# Swapping residues in an antibody against acyl carrier protein

The target is acyl carrier protein from Hyphomicrobiales: MMTADEARGMVLSVLQNLELIDEKQMRELLGTRILDIELAGLGIDSMKVVDLCVGLEERIGREVEVEELIENPSVNSLAAHFAKG

The starting antibody Fv (chains H: and L:, each numbered sequentially; target residues have no prefix): VH: EVQLQESGPGLAKPSQTLSLTCSVTGSSVTSATWNWIRKFPGNKLEYMGYIRYSGSTYYNPSLKSQISITRDTSKNHYYLQLNSVTTEDTATYYCARDNIRFRLLAVWGTGTTVTVSS VL: DIVLTQSPASLPVSLGQRATISCRASKSLGGLLILLLHWYQQKPGQPPKPLIYLTSLLESGVPARFSGSGSGTDFTLNIHPVEEEDAATYYCQHHTRRSSTFGGGTKLEIK

Predicted structure:
Amino acid sequence: MMTADEARGMVLSVLQNLELIDEKQMRELLGTRILDIELAGLGIDSMKVVDLCVGLEERIGREVEVEELIENPSVNSLAAHFAKG
Amino acid sequence: EVQLQESGPGLAKPSQTLSLTCSVTGSSVTSATWNWIRKFPGNKLEYMGYIRYSGSTYYNPSLKSQISITRDTSKNHYYLQLNSVTTEDTATYYCARDNIRFRLLAVWGTGTTVTVSS
Amino acid sequence: DIVLTQSPASLPVSLGQRATISCRASKSLGGLLILLLHWYQQKPGQPPKPLIYLTSLLESGVPARFSGSGSGTDFTLNIHPVEEEDAATYYCQHHTRRSSTFGGGTKLEIK
Repeated sequence: MMTADEARGMVLSVLQNLELIDEKQMRELLGTRILDIELAGLGIDSMKVVDLCVGLEERIGREVEVEELIENPSVNSLAAHFAKG
Repeated sequence: EVQLQESGPGLAKPSQTLSLTCSVTGSSVTSATWNWIRKFPGNKLEYMGYIRYSGSTYYNPSLKSQISITRDTSKNHYYLQLNSVTTEDTATYYCARDNIRFRLLAVWGTGTTVTVSS
Repeated sequence: DIVLTQSPASLPVSLGQRATISCRASKSLGGLLILLLHWYQQKPGQPPKPLIYLTSLLESGVPARFSGSGSGTDFTLNIHPVEEEDAATYYCQHHTRRSSTFGGGTKLEIK
């Protein structure tokens, strides 16, 4: 339903809205699909993980489990996960 | 509000199959992850397994030759079956619902005690 | 397989003091896996109830005198100040789709 590029843009938008990446990082990541970021490297604490799940839920229309982030621990892997449905 | 209530035989004999029911109100068994936990004399807890909204199951490896978790979506129940019980299976059995997002056992039943003895 | 070792098994404490309960994992819970570490409180005659989830977040209705922290292998539940209603057994849990285990429990007693 959603393409991998659309899913990646959505994930990056949620991260930016939560201030986990800034505008410069957003532009760099949108400019090259090969560039990737590990979620653990973004300084995400427990509350930010909850906010990330909620933000992703709002975009995809279903509940998002913390374990989906654990099993798909980078922007590109998470995007691929959401592109499959 | 979600409520869970266990029911079972109270007593079982060694080598029998133990069958327990969790009756669920306030939520569909097709909407979350549904767990079984037991507490032994001496107050140790053991996680036994779950059935997910999709019907997929997980069993504690120490129990996987004995345990089965199933559900009846029309009755809104889920079940624990434990084969070939011994006195070591004497415990209070709890059913519990996960919080989907956090894998947290958010809502528990009141528990049912099963004693396995000759 | 992850084993959670709680200490102490029994914790007598005076009202108003600090209680510190340890939960140690047999392997480091690196990355986001540390987040699936929860704490439960169980009083006699009641089922366990969630207290702290995702290592450090308080469940709704839980007083601010409870706190959780930890990383790697070492996780801690703190209660300060201890009140009479806190007498209970406390359990840590690591709970994932593929593995779930409880610590052995810590019985908090008011002396």

Every structure and binding outcome here comes from prediction rather than measurement.

## L:Leu35Ile

Problem: Is the L:Leu35Ile mutant predicted to bind less well than its parent, the best design so far?

Solution: Yes, less well. In CDR-L1, L:Leu35 rests against Ser46 and Val49, whereas isoleucine finds no lasting contact. Neighboring residues shift, and L:Leu54 loses its hydrogen bond to Ser46. Branching closer to the backbone may disturb the loop's fit. The parent stays.

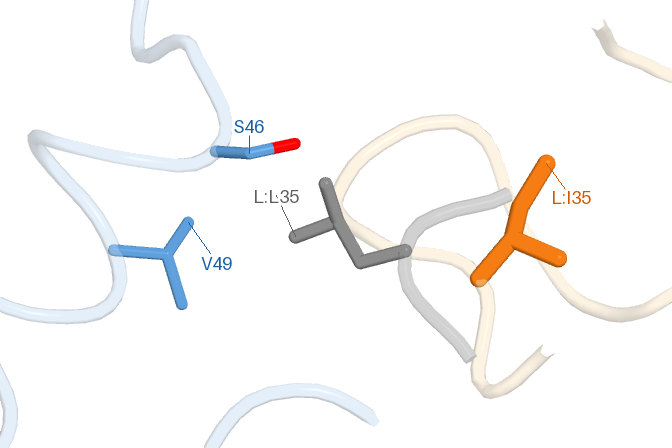
L:Leu35Ile beside Ser46 and Val49, with the old side chain gray, the new one orange and target residues blue. Only one of the repeated predictions is pictured each time, with dashes for its possible hydrogen bonds; the text follows the consensus of the predictions, so the two can differ.

## L:Ser56Leu/L:Arg97Ser

Problem: Does L:Ser56Leu/L:Arg97Ser improve predicted recognition of the target?

Solution: No; recognition is about the same. In CDR-L2, L:Leu56 replaces a hydrogen bond to Ser46 with packing. In CDR-L3, L:Ser97 gives up arginine's salt bridges to Glu65 and Glu71 but hydrogen-bonds to Glu67. Those bridges seem dispensable here, although the swaps could offset each other. Neither is kept.

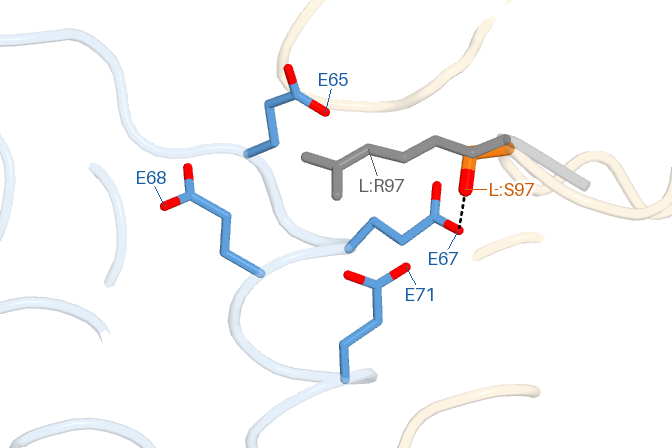
L:Arg97Ser with Glu65, Glu67, Glu68 and Glu71.

## L:Leu33Met/L:Arg97Gln

Problem: If the L:Leu33Met/L:Arg97Gln mutant were made, would it be expected to lose grip?

Solution: No, its expected grip hardly changes. Methionine in CDR-L1 covers Ile70 as leucine did. L:Gln97 holds on to Glu67 and hydrogen-bonds to Glu65. New salt bridges, from L:Arg98 to Glu71 and H:Arg101 to Glu63, may compensate for those lost with L:Arg97. The parent stays.

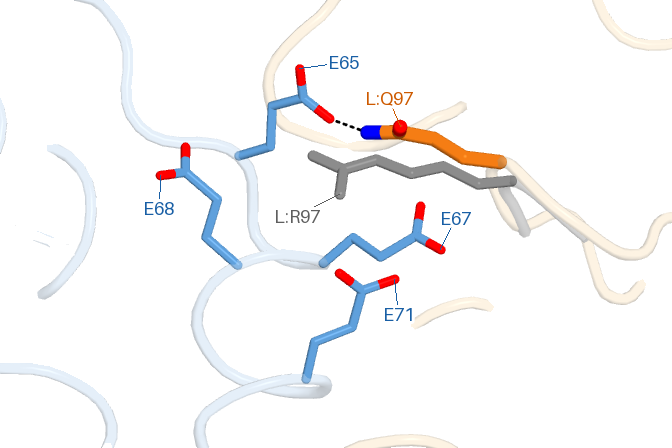
L:Arg97Gln with Glu65, Glu67, Glu68 and Glu71.

## H:Ile100Arg/L:Leu32Pro

Problem: Does H:Ile100Arg/L:Leu32Pro weaken or strengthen predicted binding?

Solution: It weakens it. In CDR-H3, H:Arg100 adds salt bridges to Glu63 and Glu65, which isoleucine only leaned on. In CDR-L1, however, L:Pro32 touches Ala40 instead of Leu69, L:Leu33 leaves Ile70, and L:Leu35 leaves Ser46 and Val49. Proline's rigidity may reshape that loop, but neither swap can be blamed alone. Both are dropped.

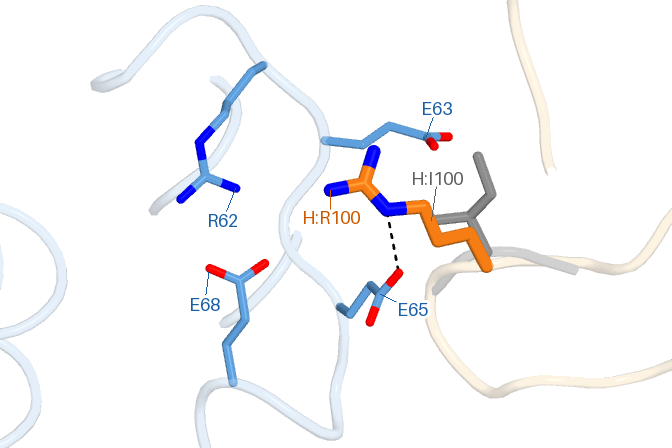
H:Ile100Arg with Arg62, Glu63, Glu65 and Glu68.

## L:Leu54Gln

Problem: Is the L:Leu54Gln mutant predicted to bind less well than the parent?

Solution: Yes, far less well, and the model cannot place it reliably on the target. L:Leu54, in CDR-L2, hydrogen-bonds to Ser46 through its backbone, which glutamine could also do, so the contacts do not explain the loss. Perhaps the nonpolar side chain holds the loop in position. Leucine stays.

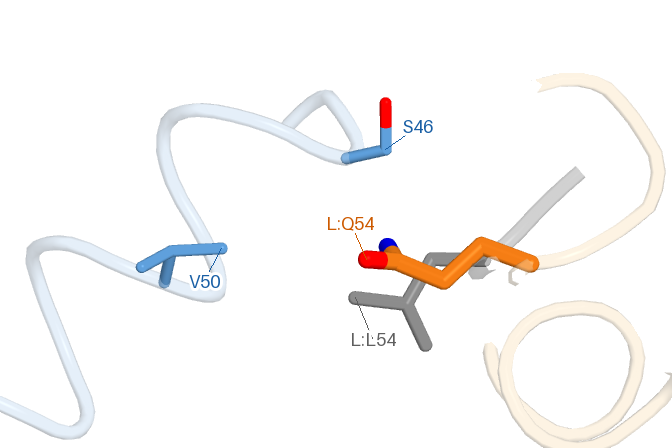
L:Leu54Gln with Ser46 and Val50.

## H:Phe102Trp/L:Leu57Tyr

Problem: Does H:Phe102Trp/L:Leu57Tyr improve predicted recognition?

Solution: No, recognition worsens. H:Trp102 in CDR-H3 retains phenylalanine's contact with Val50. L:Tyr57 in CDR-L2 keeps Met47 but trades Ser46 for Val50, while H:Arg101 slips off Cys53. Larger rings converging on one valine may crowd this helix. Neither swap is kept.

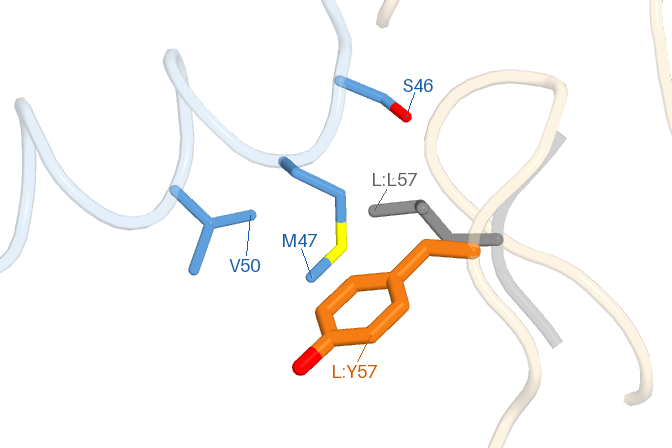
L:Leu57Tyr with Ser46, Met47 and Val50.

## L:Leu54Lys/L:Ser56Arg

Problem: Would the L:Leu54Lys/L:Ser56Arg mutant be expected to lose grip?

Solution: Yes, its expected grip loosens greatly, and no dependable binding arrangement emerges. Both original residues hydrogen-bond to Ser46, and long, positive side chains may suit this uncharged spot poorly. The result echoes L:Leu54Gln, though L:Arg56 could contribute. The parent stays.

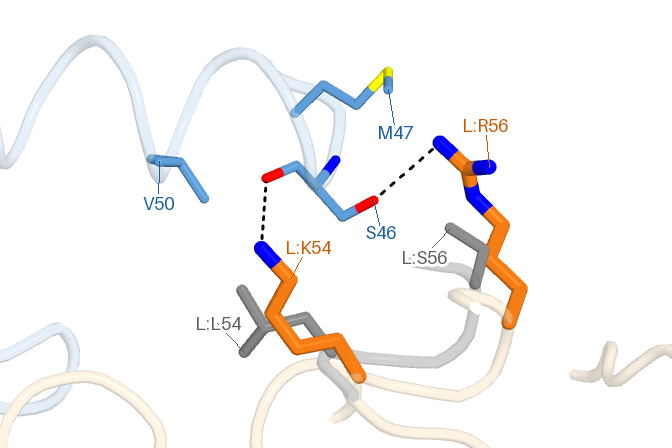
L:Leu54Lys/L:Ser56Arg with Ser46, Met47 and Val50.

## L:Leu36Lys/L:Arg97Tyr

Problem: Does L:Leu36Lys/L:Arg97Tyr weaken or strengthen predicted binding?

Solution: It weakens it sharply, leaving the antibody's placement uncertain. L:Leu36 in CDR-L1 lies against Val66, Glu67 and Ile70, so lysine may bury a charge on a largely nonpolar patch. Tyrosine also removes the charge with which L:Arg97 engages Glu65 and Glu71. Either swap could be responsible, and both are dropped.

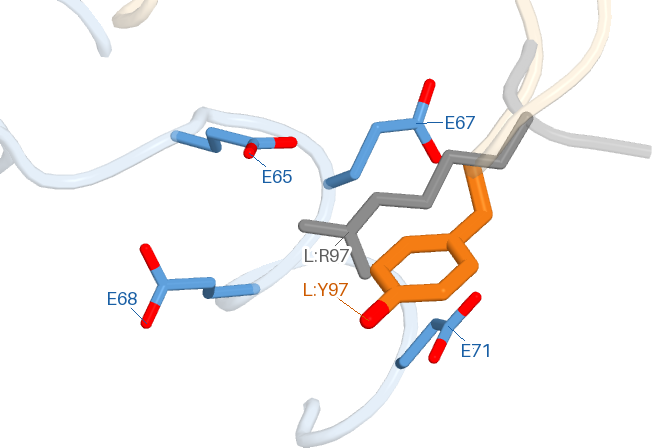
L:Arg97Tyr with Glu65, Glu67, Glu68 and Glu71.

## L:Leu32Arg/L:Leu36Ile

Problem: Is the L:Leu32Arg/L:Leu36Ile mutant predicted to bind less well than the parent?

Solution: No, about as well. L:Arg32 meets Ala40 instead of Leu69, and L:Ile36 keeps only Ile70. L:Leu35 loses its contacts, but L:Leu33 moves from Ile70 onto Leu39, Ile44 and Val49. CDR-L1 apparently can exchange one nonpolar packing arrangement for another. The parent stays.

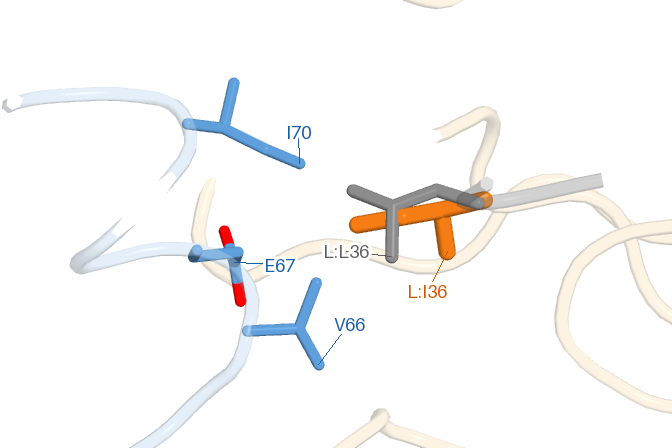
L:Leu36Ile with Val66, Glu67 and Ile70.

## H:Arg101Gly/L:Leu32Tyr

Problem: Does H:Arg101Gly/L:Leu32Tyr improve predicted recognition?

Solution: No, recognition worsens greatly, with no trustworthy model of the complex. H:Arg101 in CDR-H3 lies against Cys53, forms a salt bridge with Glu57 and hydrogen-bonds backbone to backbone with Val66. Glycine removes the side chain and may loosen the loop. Tyrosine in place of L:Leu32, beside Leu69, could share the blame. Both are dropped.

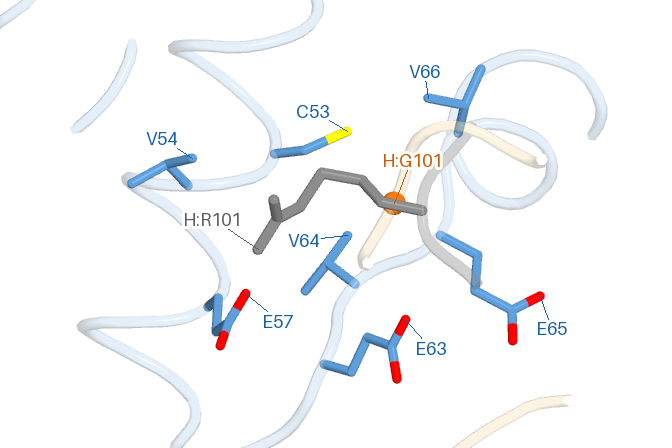
H:Arg101Gly with target residues including Cys53, Glu57 and Val66.

## L:Ile34Val/L:Ser56Asp

Problem: Would the L:Ile34Val/L:Ser56Asp mutant be expected to lose grip?

Solution: No, its expected grip tightens. L:Ile34 in CDR-L1 had no lasting contact, but the smaller valine nestles against Ser46, Val49 and Ile70. L:Leu33 moves from Ile70 onto Leu39, Ile44 and Val49, while L:Leu32 leaves Leu69 and H:Phe102 leaves Val50. L:Asp56 preserves the hydrogen bond to Ser46, perhaps strengthening it with a charged acceptor. The credit cannot be divided, and both swaps enter the new parent.

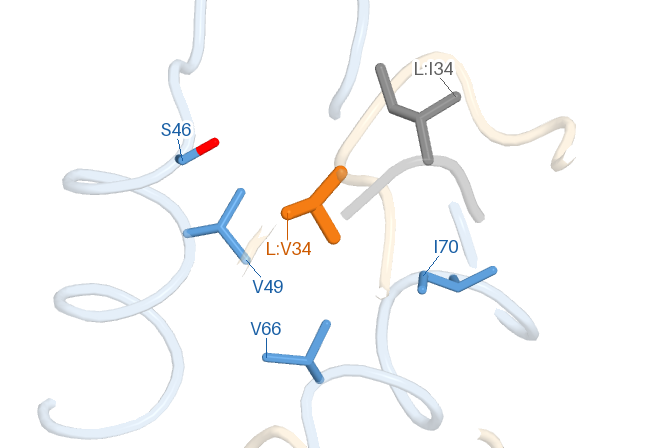
L:Ile34Val with Ser46, Val49, Val66 and Ile70, the old binder overlaid on the new pose.

## L:Leu33Ile

Problem: Does L:Leu33Ile weaken or strengthen predicted binding?

Solution: Neither; it holds about steady. Isoleucine keeps Leu39, Val49 and Leu69 and exchanges Ile44 for Ala40. This broad nonpolar patch seems to accept side chains of differing shape. The parent keeps leucine.

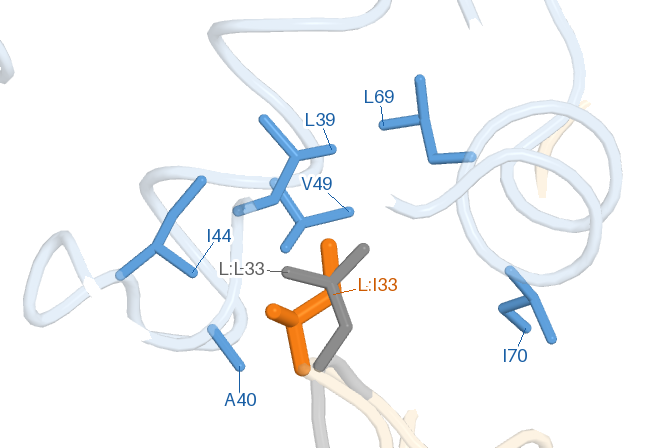
L:Leu33Ile with Leu39, Ala40, Ile44, Val49, Leu69 and Ile70.

## H:Arg101Lys/L:Arg97Tyr

Problem: Is the H:Arg101Lys/L:Arg97Tyr mutant predicted to bind less well than the parent?

Solution: Yes, less well. H:Lys101 preserves arginine's contacts and adds a salt bridge to Glu63. L:Tyr97 still touches Glu65 and Glu67 but cannot form salt bridges, and H:Arg103 loses its own to Glu65. Since serine and glutamine were tolerated at L:97, any harm from tyrosine may reflect its bulk more than the missing charge. Lysine is not cleared either, and both are dropped.

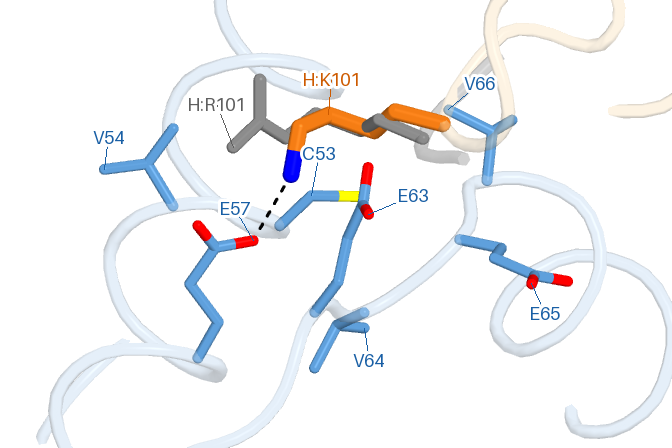
H:Arg101Lys with target residues including Cys53, Glu57, Glu63 and Val66.

## H:Ile100Tyr

Problem: Does H:Ile100Tyr improve predicted recognition?

Solution: Yes, recognition improves. In this parent, H:Ile100 touches only Glu65. Tyrosine instead lies against Glu57 and Glu63 and hydrogen-bonds to Glu57, while H:Phe102 regains Val50. A ring with a hydroxyl plausibly suits glutamates, covering their nonpolar stems and bonding to a charged tip. This swap alone earns the gain, and the mutant becomes the parent.

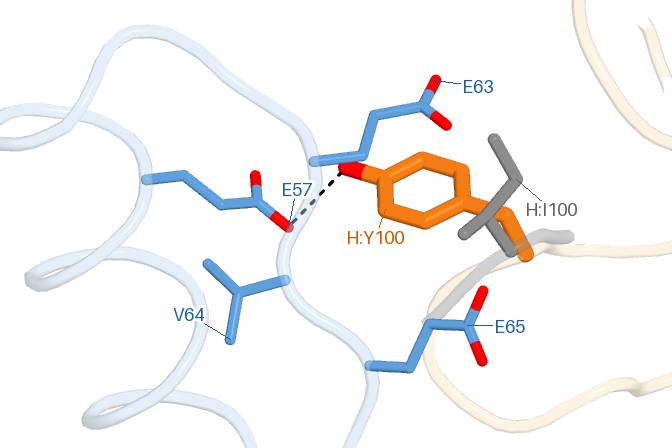
H:Ile100Tyr with Glu57, Glu63, Val64 and Glu65.

## L:Val34Gly

Problem: Would the L:Val34Gly mutant be expected to lose grip?

Solution: No, its expected grip stays about the same. Glycine abandons Ser46, Val49 and Ile70, but L:Leu35 takes over Ser46 and Val49, and L:Leu33 leaves Leu39 and Leu69 for Ile70. Covering this surface may matter more than which residue does it. The parent keeps valine.

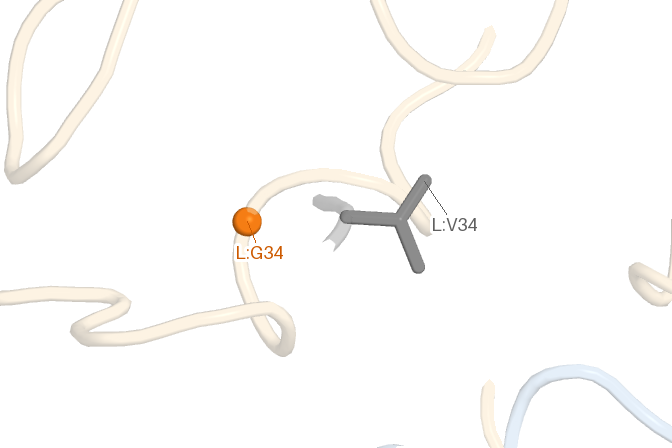
L:Val34Gly, the old binder overlaid on the new pose, with no target residue near enough to draw.

## L:Leu32Asp/L:Arg97Tyr

Problem: Does L:Leu32Asp/L:Arg97Tyr weaken or strengthen predicted binding?

Solution: It weakens it greatly. L:Leu32 has no lasting contact in this parent, and aspartate merely grazes Ala40. L:Tyr97 keeps Glu67 and hydrogen-bonds to Glu65 but forfeits the salt bridges. H:Arg103 also loses its bridge to Glu67, and H:Phe102 leaves Val50. Tyrosine's bulk or the more negative charge facing an acidic target could be responsible. Both swaps are dropped.

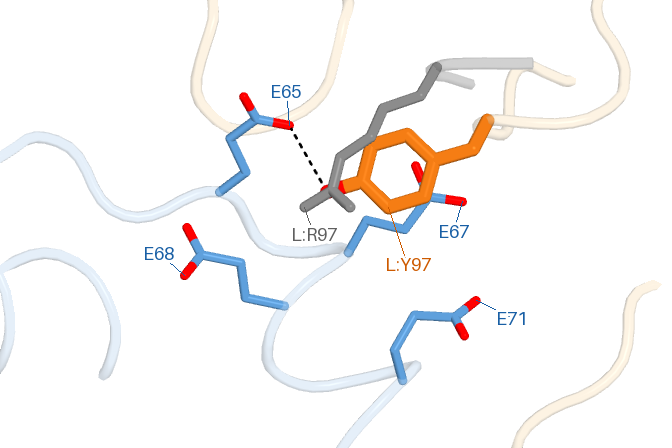
L:Arg97Tyr with Glu65, Glu67, Glu68 and Glu71.

## L:Arg97Lys

Problem: Is the L:Arg97Lys mutant predicted to bind less well than the parent?

Solution: No, about as well. Lysine keeps the Glu71 salt bridge and both the packing and backbone hydrogen bond at Glu67, losing only Glu65. That bridge seems expendable, perhaps because H:Arg52 in CDR-H2 and H:Arg103 also engage Glu65. Arginine stays.

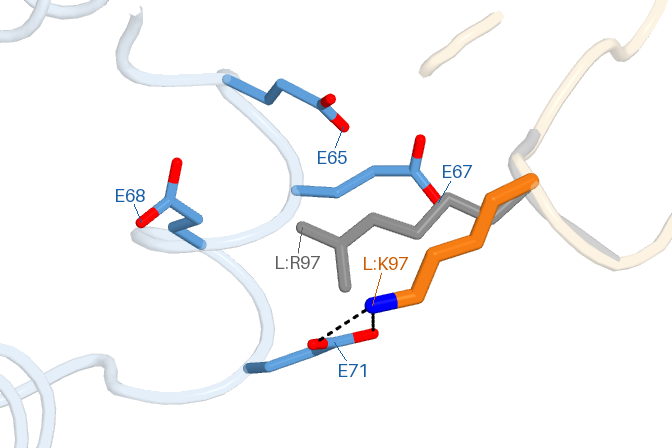
L:Arg97Lys with Glu65, Glu67, Glu68 and Glu71.

## L:Leu33Ile/L:Arg98Ser

Problem: Does L:Leu33Ile/L:Arg98Ser improve predicted recognition?

Solution: No; recognition is essentially unaffected. L:Ile33 adds Ile44 and Val49 to leucine's contacts with Leu39, Ala40 and Leu69, so wider contact need not bring a gain. At L:98 in CDR-L3, neither arginine nor serine engages the target consistently. The parent stays.

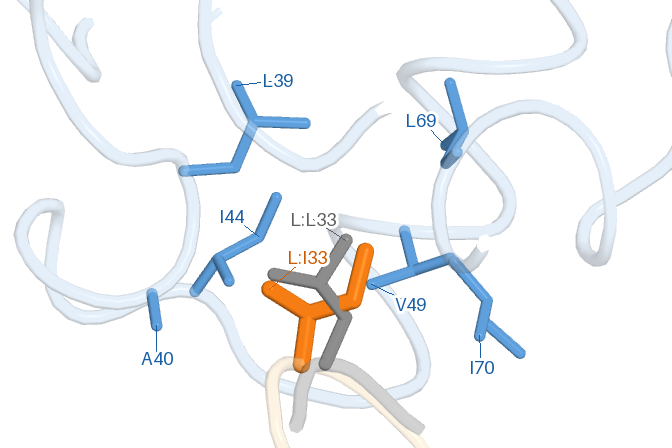
L:Leu33Ile with Leu39, Ala40, Ile44, Val49, Leu69 and Ile70.

## The best design and what the target wants

The best design carries H:Ile100Tyr/L:Ile34Val/L:Ser56Asp. Its interface is modelled with confidence, and it is predicted to bind far better than the start.

Its sequence is: VH: EVQLQESGPGLAKPSQTLSLTCSVTGSSVTSATWNWIRKFPGNKLEYMGYIRYSGSTYYNPSLKSQISITRDTSKNHYYLQLNSVTTEDTATYYCARDNYRFRLLAVWGTGTTVTVSS VL: DIVLTQSPASLPVSLGQRATISCRASKSLGGLLVLLLHWYQQKPGQPPKPLIYLTDLLESGVPARFSGSGSGTDFTLNIHPVEEEDAATYYCQHHTRRSSTFGGGTKLEIK

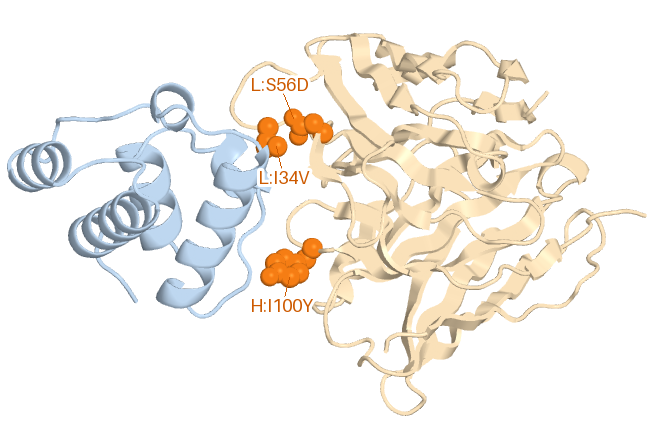
The final complex, with the target pale blue, the binder pale orange and side chains that differ from the start as orange spheres.

The predictions favor medium-sized nonpolar side chains in CDR-L1, where L:Leu33, L:Val34 and L:Leu36 cover Leu39, Val49, Leu69 and Ile70 and the loop tolerates some repacking. Around Ser46, Met47 and Val50, they favor keeping L:Leu54, L:Leu57 and H:Phe102, with L:Asp56 hydrogen-bonding to Ser46.

Along the acidic stretch, they favor tyrosine at H:100 and arginine at H:101, both engaging Glu57. H:Arg52, H:Arg103 and L:Arg97 pair with Glu65, Glu67 and Glu71 between them. L:97 also accepts lysine and, in paired swaps, serine or glutamine.

The clearest swaps to avoid are L:Leu54Gln and L:Leu35Ile, each predicted to harm binding alone. Evidence from paired swaps is less certain, but it argues against tyrosine at L:97, charge at L:36 or L:54, replacing H:Arg101, larger rings around Val50, and proline, tyrosine or aspartate at L:32.